A binder for this STAS domain-containing protein has to satisfy two kinds of chemistry on one surface. Across the site's helices and loops, phenylalanine and isoleucine side chains lie beside charged and polar groups. Burying the hydrocarbon is favorable, but any polar group deprived of water along the way needs a new partner.

The target sequence is: MAGIEILDNGILIVTLRGELDNHQANQIRTHISTSIFTGQVRAIIWNLEGLGFMDSAGIGLILGRMRDLVPSNGETLILNPTPTMEKIFNFSGLGSTIRHCTVDKAIGEIGGVLHEQ

The starting design, a 94-residue helical minibinder, is: SQEEKKEAALDLMKKLFKGHPKINKEVDKIRESKDYAALFMNEDLFEGVEEEELDEIEEELDEEAEEAQEEGDALALAVAEILQILIKLFKRRR

This is the structural model for those sequences.
Amino acid sequence: MAGIEILDNGILIVTLRGELDNHQANQIRTHISTSIFTGQVRAIIWNLEGLGFMDSAGIGLILGRMRDLVPSNGETLILNPTPTMEKIFNFSGLGSTIRHCTVDKAIGEIGGVLHEQ
Amino acid sequence: SQEEKKEAALDLMKKLFKGHPKINKEVDKIRESKDYAALFMNEDLFEGVEEEELDEIEEELDEEAEEAQEEGDALALAVAEILQILIKLFKRRR
């Protein structure tokens, strides 16, 4: 089950659990894209700690939303991917976004970056 | 280097799928654009490749990974692992 939470400072936290199929990925994409498009989101934290599997739709979900944030210089962090997912993200050029930490630590990191802008 | 790993993976793709012009064209496009993420986002990449052929290629990749590990060839190991992941993503997709 996916959880989506937006904080007052524009950080969107997306928690993915279990296995992410195409249907779930599309529902999440629509919800997040709307939030980005309305200007409410300045950063996304993808919490993957509970996610055991992700297919091309899941990869596209994360990459697409990261690209959506580029015009506004929005930040993306990907938390606690499995080793397999980490290899996919590294190959895709996303290695610098990967963290192995708690959501609270990630919020603190992004809060520092957004403040300096 | 990360660029070296990405290029080596595309080279191995062309070698393993030599008889598949659709795959080779996609590899050429990715190399030219440097959009390496497209490799994992193309849902139809292995369309038309028989399950038995994919199984044989996975076996080849397992052997290459074992050889790379025994030789301490980190680049070759990383390349084989990426292609193993790619094929598994396709096989699990419905």
């Amino acid at each position: 089950m996916a959880g989506i939470e937006i904080l007052d400072n524009g950080i969107l936290i997306v928690t993915l659990r279990g296995e992410l199929d195409n249907h779930q990925a599309n529902q999440i994409r629509t919800h997040i894209s709307t939030s980005i498009f309305t200007g409410q989101v300045r950063a996304i934290i993808w919490n993957l700690e509970g996610l055991g599997f992700m297919d091309s739709a899941g990869i596209g979900l994360i990459l697409g939303r990261m690209r959506d944030l580029v015009p506004s210089n929005g930040e993306t962090l990907i938390l606690n991917p499995t080793p397999t997912m980490e290899k996919i993200f590294n190959f895709s050029g996303l290695g610098s976004t990967i963290r192995h930490c708690t959501v609270d630590k990630a919020i603190g990191e992004i809060g520092g970056v957004l403040h300096e802008q | 280097s990360q660029e070296e790993k990405k290029e080596a993976a595309l080279d191995l793709m062309k070698k393993l799928f030599k008889g598949h012009p659709k795959i080779n064209k996609e590899v050429d496009k990715i190399r030219e654009s440097k959009d390496y993420a497209a490799l994992f986002m193309n849902e139809d990449l292995f369309e038309g490749v028989e399950e038995e052929e994919l199984d044989e290629i996975e076996e080849e990749l397992d052997e290459e990974a074992e050889e790379a590990q025994e030789e301490g060839d980190a680049l070759a190991l990383a390349v084989a692992e990426i292609l193993q992941i790619l094929i598994k993503l396709f096989k699990r997709r419905r």

All structures and binding verdicts here come from computation, not from experiment.

Each candidate is made from the template, the best design so far, and compared with it. Target residues are always labeled as such, and all others belong to the binder.

## Candidate 1: I85Y

The binder bearing I85Y is predicted to underperform the template. In helix 5, I85 rests against target T84, K87 and I88. Tyrosine gives up target K87 to reach target F53 and hydrogen-bond to the backbone of target M54. Contacts also shift elsewhere, and the losses, including D35's salt bridge to target R67, may outweigh the gains.

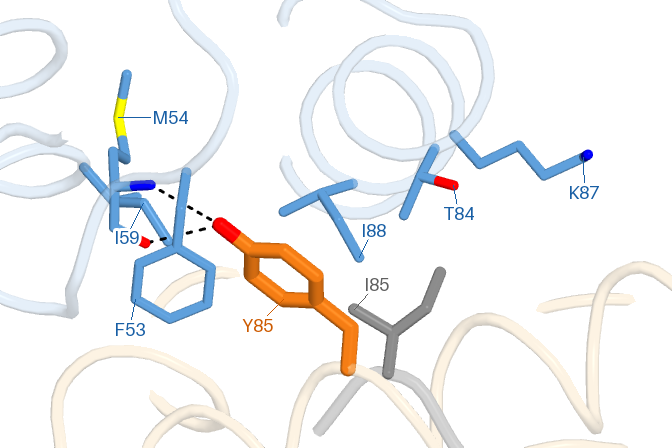
I85Y is shown with the old side chain gray, the new one orange, and target residues including F53, M54 and K87 blue. In every panel, a dashed line is a polar contact in that particular model; the description keeps to bonds found in a majority of the models.

## Candidate 2: I85L

I85L weakens predicted binding. Leucine retains target T84 and K87 but cedes target I88 to L89, which leaves target F53, while R92 loses its salt bridge to target E19. Since both leucine and tyrosine fall short, isoleucine's β-branched shape probably matters here.

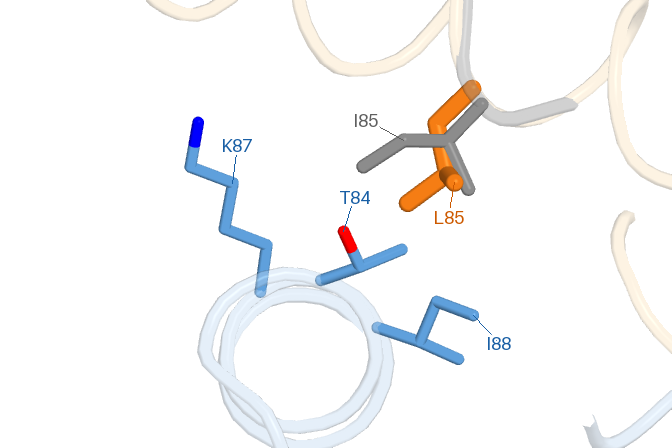
I85L is shown beside target T84, K87 and I88.

## Candidate 3: K6Q+E64L

The K6Q+E64L variant is expected to bind more avidly than the template, and replaces it. In helix 1, K6 simply lies against target F91. Glutamine keeps that contact and adds a hydrogen bond to the same residue's backbone, while Q2 gains one to the backbone of target N90. Position 64, in helix 4, makes no steady contact before or after, so the amide is the likelier cause, although the substitutions are not tested separately.

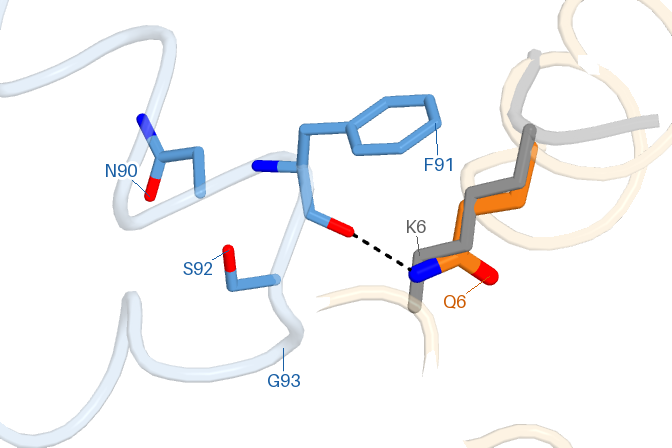
K6Q is shown with target N90, F91, S92 and G93.

## Candidate 4: E43Y+L89I

Once E43Y+L89I is introduced, the modelled binder becomes neither clearly tighter nor weaker, and the template stays. Loop residue 43 only grazes target S56 in either form. In helix 5, I89 replaces leucine's glancing contacts with packing against target D55, which R93 also meets. These peripheral changes may be minor or may cancel.

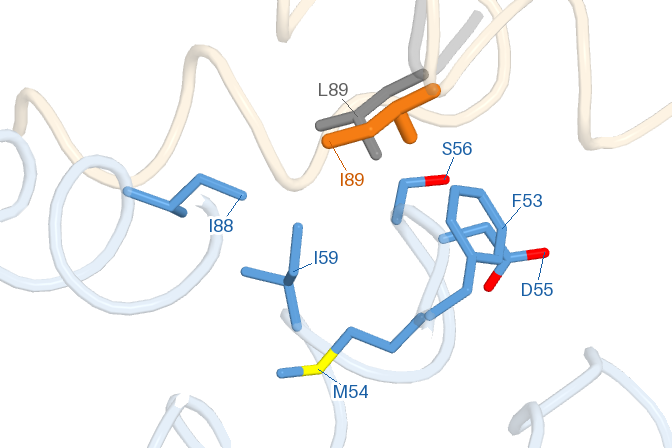
L89I is shown among target F53, M54, D55 and I88.

## Candidate 5: Q6I

For Q6I, the computed call is far worse. Isoleucine has no side-chain group to hydrogen-bond with the backbone of target F91, and it loses steady contact altogether. A9 and L39 also leave that residue, and Q2 settles against it while losing its bond to target N90. A polar side chain at position 6 seems to help seat the surrounding nonpolar ones.

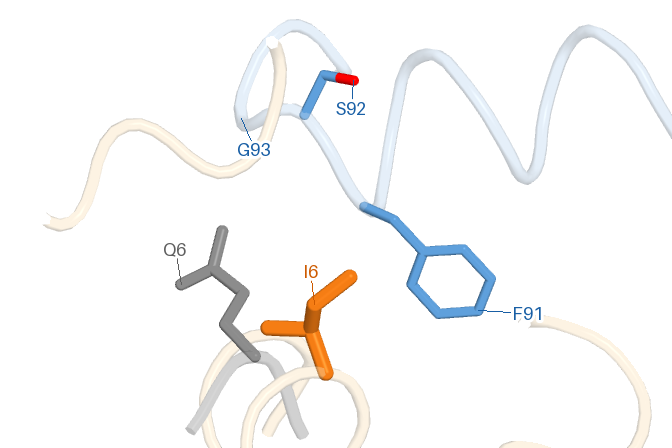
Q6I is shown near target F91, S92 and G93.

## Candidate 6: E81M

The binder bearing E81M is predicted to fall far below the template. E81, in helix 5, forms a salt bridge with target K87. Methionine still touches that lysine but cannot balance its charge. No other contact changes, which points to the lost ion pair as the cause.

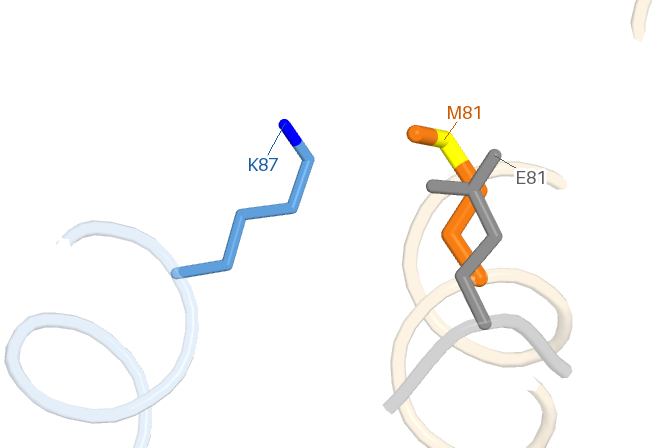
E81M is shown with target K87.

## Candidate 7: Q6L+R93L

Q6L+R93L greatly weakens predicted binding, and no reliable bound arrangement emerges. In the template, Q6 hydrogen-bonds to the backbone of target F91, and R93, in helix 5, to target S56. Leucine side chains can make neither bond. The result echoes Q6I, though each substitution's share is unknown.

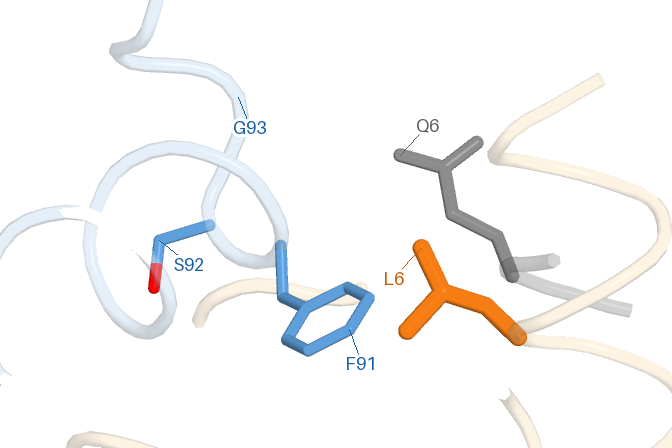
Q6L is shown alongside target F91, S92 and G93.

## Candidate 8: E81I

The E81I variant is expected to bind far less avidly than the template and cannot be placed on the target with confidence. Like methionine, isoleucine removes the charge that pairs with target K87. Similar outcomes from two different nonpolar shapes strengthen the case for a carboxylate here.

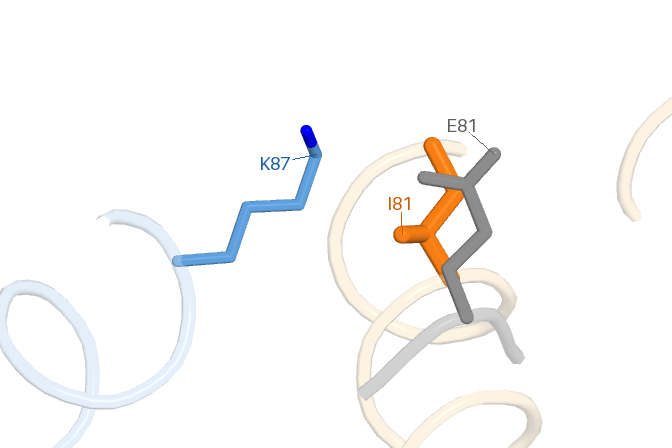
E81I is shown beside target K87.

## Candidate 9: Q2S+I82T

With Q2S+I82T, the modelled binder becomes much weaker and its position uncertain. Serine may be too short to reproduce Q2's bond to the backbone of target N90. Threonine introduces a hydroxyl where I82, in helix 5, presses against target K87 and F91. Either change could be responsible.

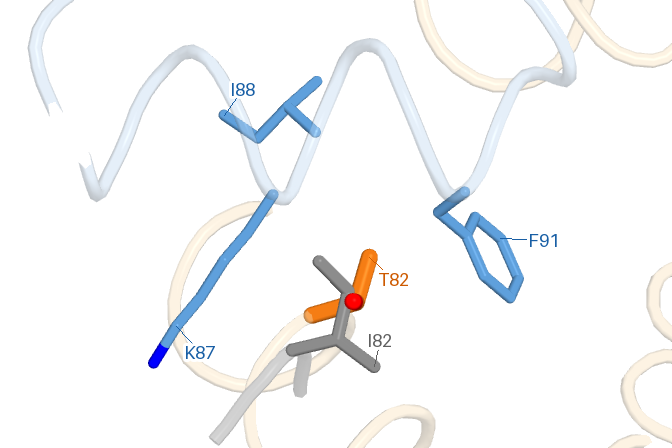
I82T is shown with target K87, I88 and F91.

## Candidate 10: A37M+F40H+E43K

The prediction for A37M+F40H+E43K is far worse, with no trustworthy complex. In the template's helix 3, A37 fits against target S92 and F40 covers target I59, I88 and F91. Methionine may crowd the first spot, histidine brings polarity to the second, and lysine reverses a charge near target S56 and A57. These effects cannot be separated.

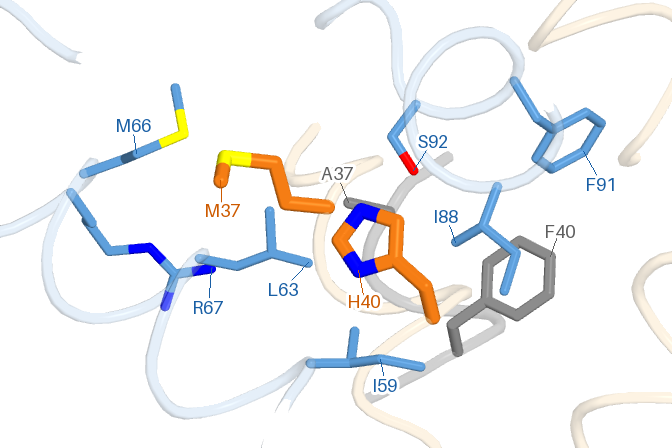
F40H and A37M are shown with target residues including I59, I88, F91 and S92.

## Candidate 11: Q6A+R92M

The binder bearing Q6A+R92M is predicted to trail the template by a wide margin, and its bound geometry is unresolved. Alanine lacks the amide that bonds to target F91. In helix 5, R92 leans on target F53 and pairs with target E19, and methionine could mimic only the packing. Losing a polar anchor at either position plausibly contributes.

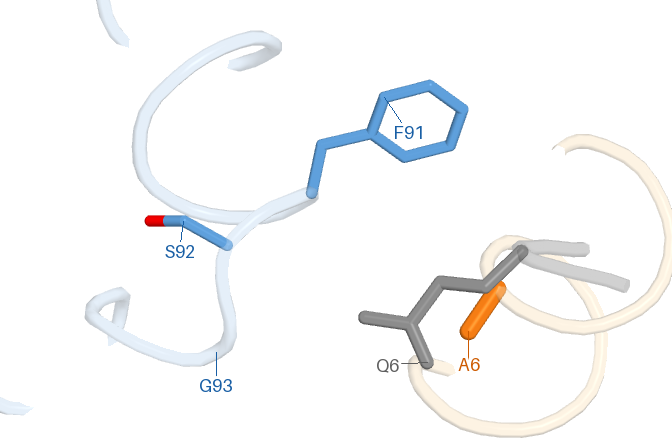
Q6A is shown next to target F91, S92 and G93.

## Candidate 12: K5E

K5E strengthens predicted binding and is carried into the template. Both lysine and glutamate merely brush target F91 from helix 1, so the contacts do not explain the gain. The charge reversal might act through longer-range electrostatics or helix stability.

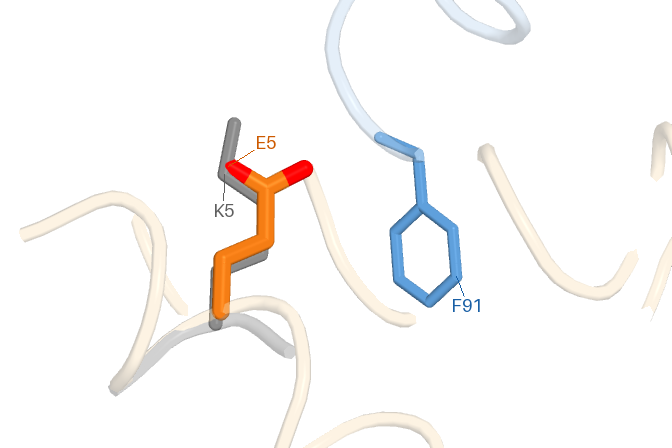
K5E is shown with target F91.

## Candidate 13: A37W+E43L+I82Y

The A37W+E43L+I82Y variant is expected to bind much less avidly, and it adopts no dependable pose. Large rings replace A37, beside target S92, and I82, against target K87 and F91, while the lightly engaged E43 loses its charge. Crowding is a reasonable inference, but it cannot be assigned to one position.

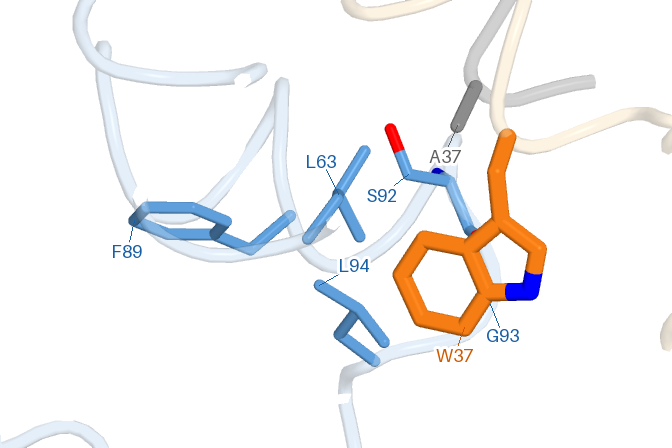
A37W, laid onto the earlier design's pose, is shown with target L63, F89, S92, G93 and L94.

## Candidate 14: M41Q+I82V

Once M41Q+I82V is introduced, the modelled binder becomes weaker. In helix 3, glutamine keeps methionine's contact with target G60 and adds target L63, placing an amide against hydrocarbon. Valine, one carbon smaller than I82, holds target F91 but no longer reaches target K87. Either the polarity mismatch or the reduced packing could account for the decline.

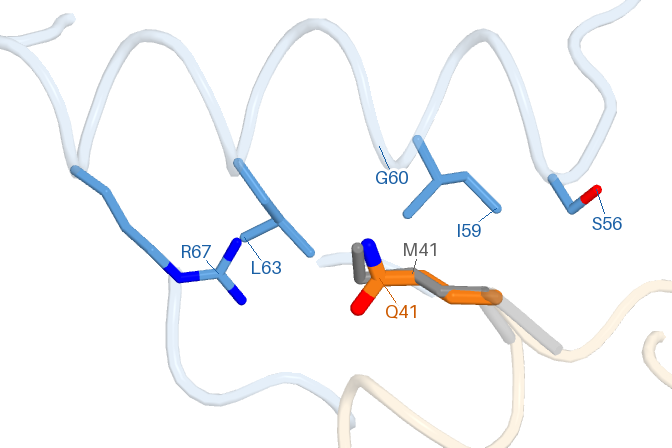
M41Q is shown with target residues including G60 and L63.

## Candidate 15: E81D+L89Y

For E81D+L89Y, the computed call is worse. Aspartate preserves the salt bridge to target K87. Tyrosine keeps leucine's contact with target F53, adds target M54, D55 and I88, and hydrogen-bonds to the backbone of target M54. These richer contacts leave the decline unexplained, though the shorter acid or the larger ring might impose strain.

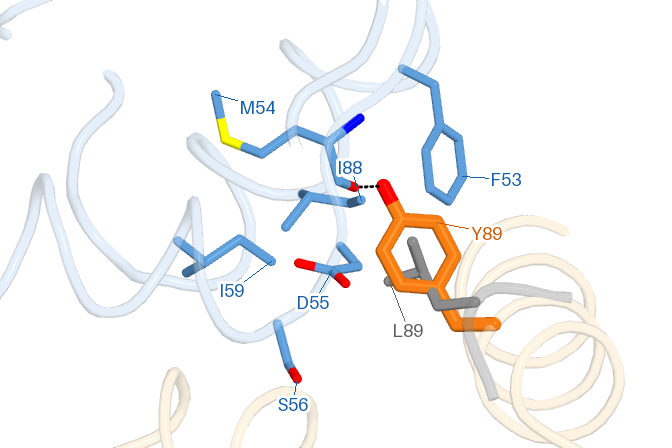
L89Y is shown among target F53, M54, D55 and I88.

## Candidate 16: Q6N+M41I+R93S

The binder bearing Q6N+M41I+R93S is predicted to outperform the template, and all three substitutions are kept. Asparagine maintains both the packing and the backbone hydrogen bond at target F91, while Q2 now touches target N90 without bonding. I41 only skims the area around target G60, where methionine packs, and residue 93 has no steady contact in this template or the variant. A shorter amide may cost less to immobilize, but no single substitution can take the credit.

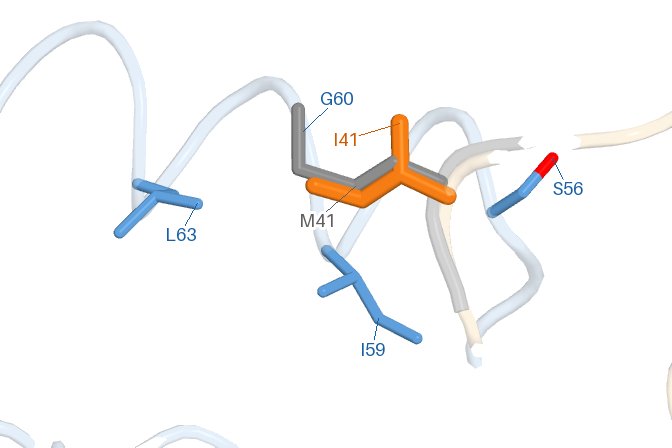
M41I is shown near target S56, I59, G60 and L63.

## Candidate 17: Y36V

Y36V sharply weakens predicted binding and leaves the binder without a credible placement. Y36, in helix 3, is among the side chains that enclose target F91. Valine is probably too short to replace the ring, and its β-branching may also disturb the helix.

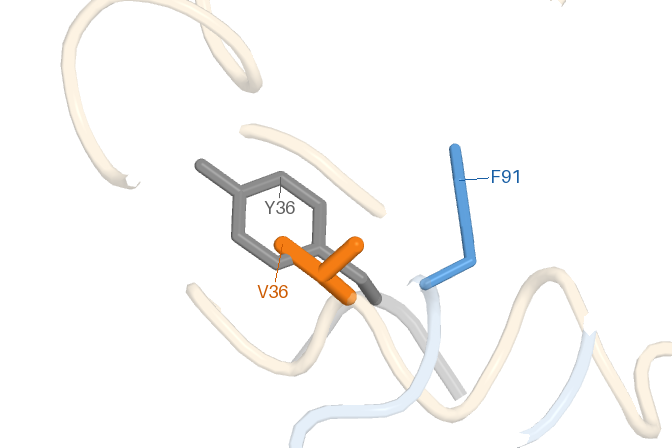
Y36V, laid onto the earlier design's pose, is shown with target F91.

## Candidate 18: I82P+R92Q

The I82P+R92Q variant is expected to bind far less avidly than the template. Proline keeps target F91 but loses target K87, and it may distort helix 5. Glutamine stays against target F53 but forfeits the salt bridge to target E19. A9 also parts from target F91, and L89 from target D55, suggesting that the disturbance spreads.

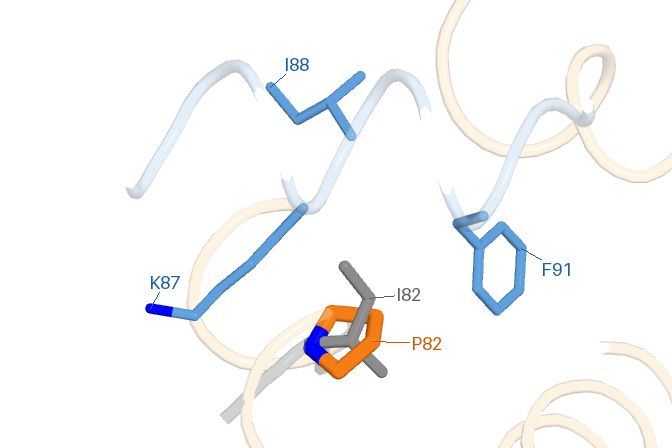
I82P is shown with target K87, I88 and F91.

## What the target wants

The best design is candidate 16, which differs from the start by K5E+K6N+M41I+E64L+R93S. It is predicted to bind far better than the starting design, with a confidently modelled interface.

Its sequence is: SQEEENEAALDLMKKLFKGHPKINKEVDKIRESKDYAALFINEDLFEGVEEEELDEIEEELDELAEEAQEEGDALALAVAEILQILIKLFKRSR

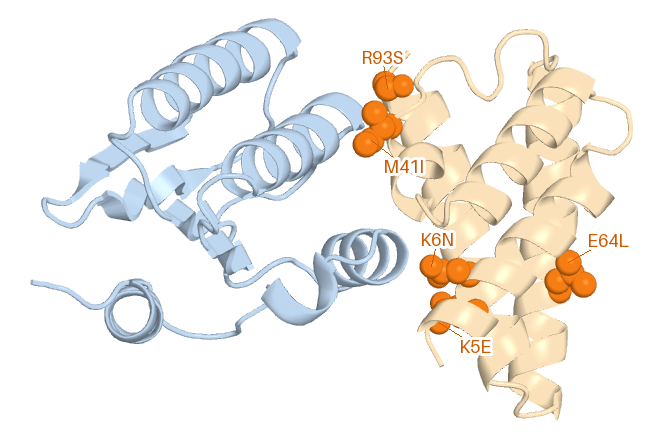
The final complex is shown with the target pale blue, the binder pale orange, and side chains that differ from the start as orange spheres.

The predictions favor a nonpolar enclosure for target F91, built from A9, Y36, L39, F40 and I82, with an amide at position 6 bonding to that target residue's backbone. They prefer tyrosine to valine at 36, and isoleucine to leucine or tyrosine at 85, over target I88. Around this core, they favor glutamate at 81, opposite target K87, and glutamate over lysine at 5. The best design also keeps a small A37, L89 against target F53, and salt bridges from R92 to target E19 and from D35 to target R67, although none of these is tested alone.

The predictions disfavor nonpolar side chains at 6 and 81 and, on the weaker evidence of combined substitutions, bulk at 37 or replacement of F40, I82 or R92. They also caution against adding contacts for their own sake, since both candidates that reach the backbone of target M54 with a tyrosine fare worse.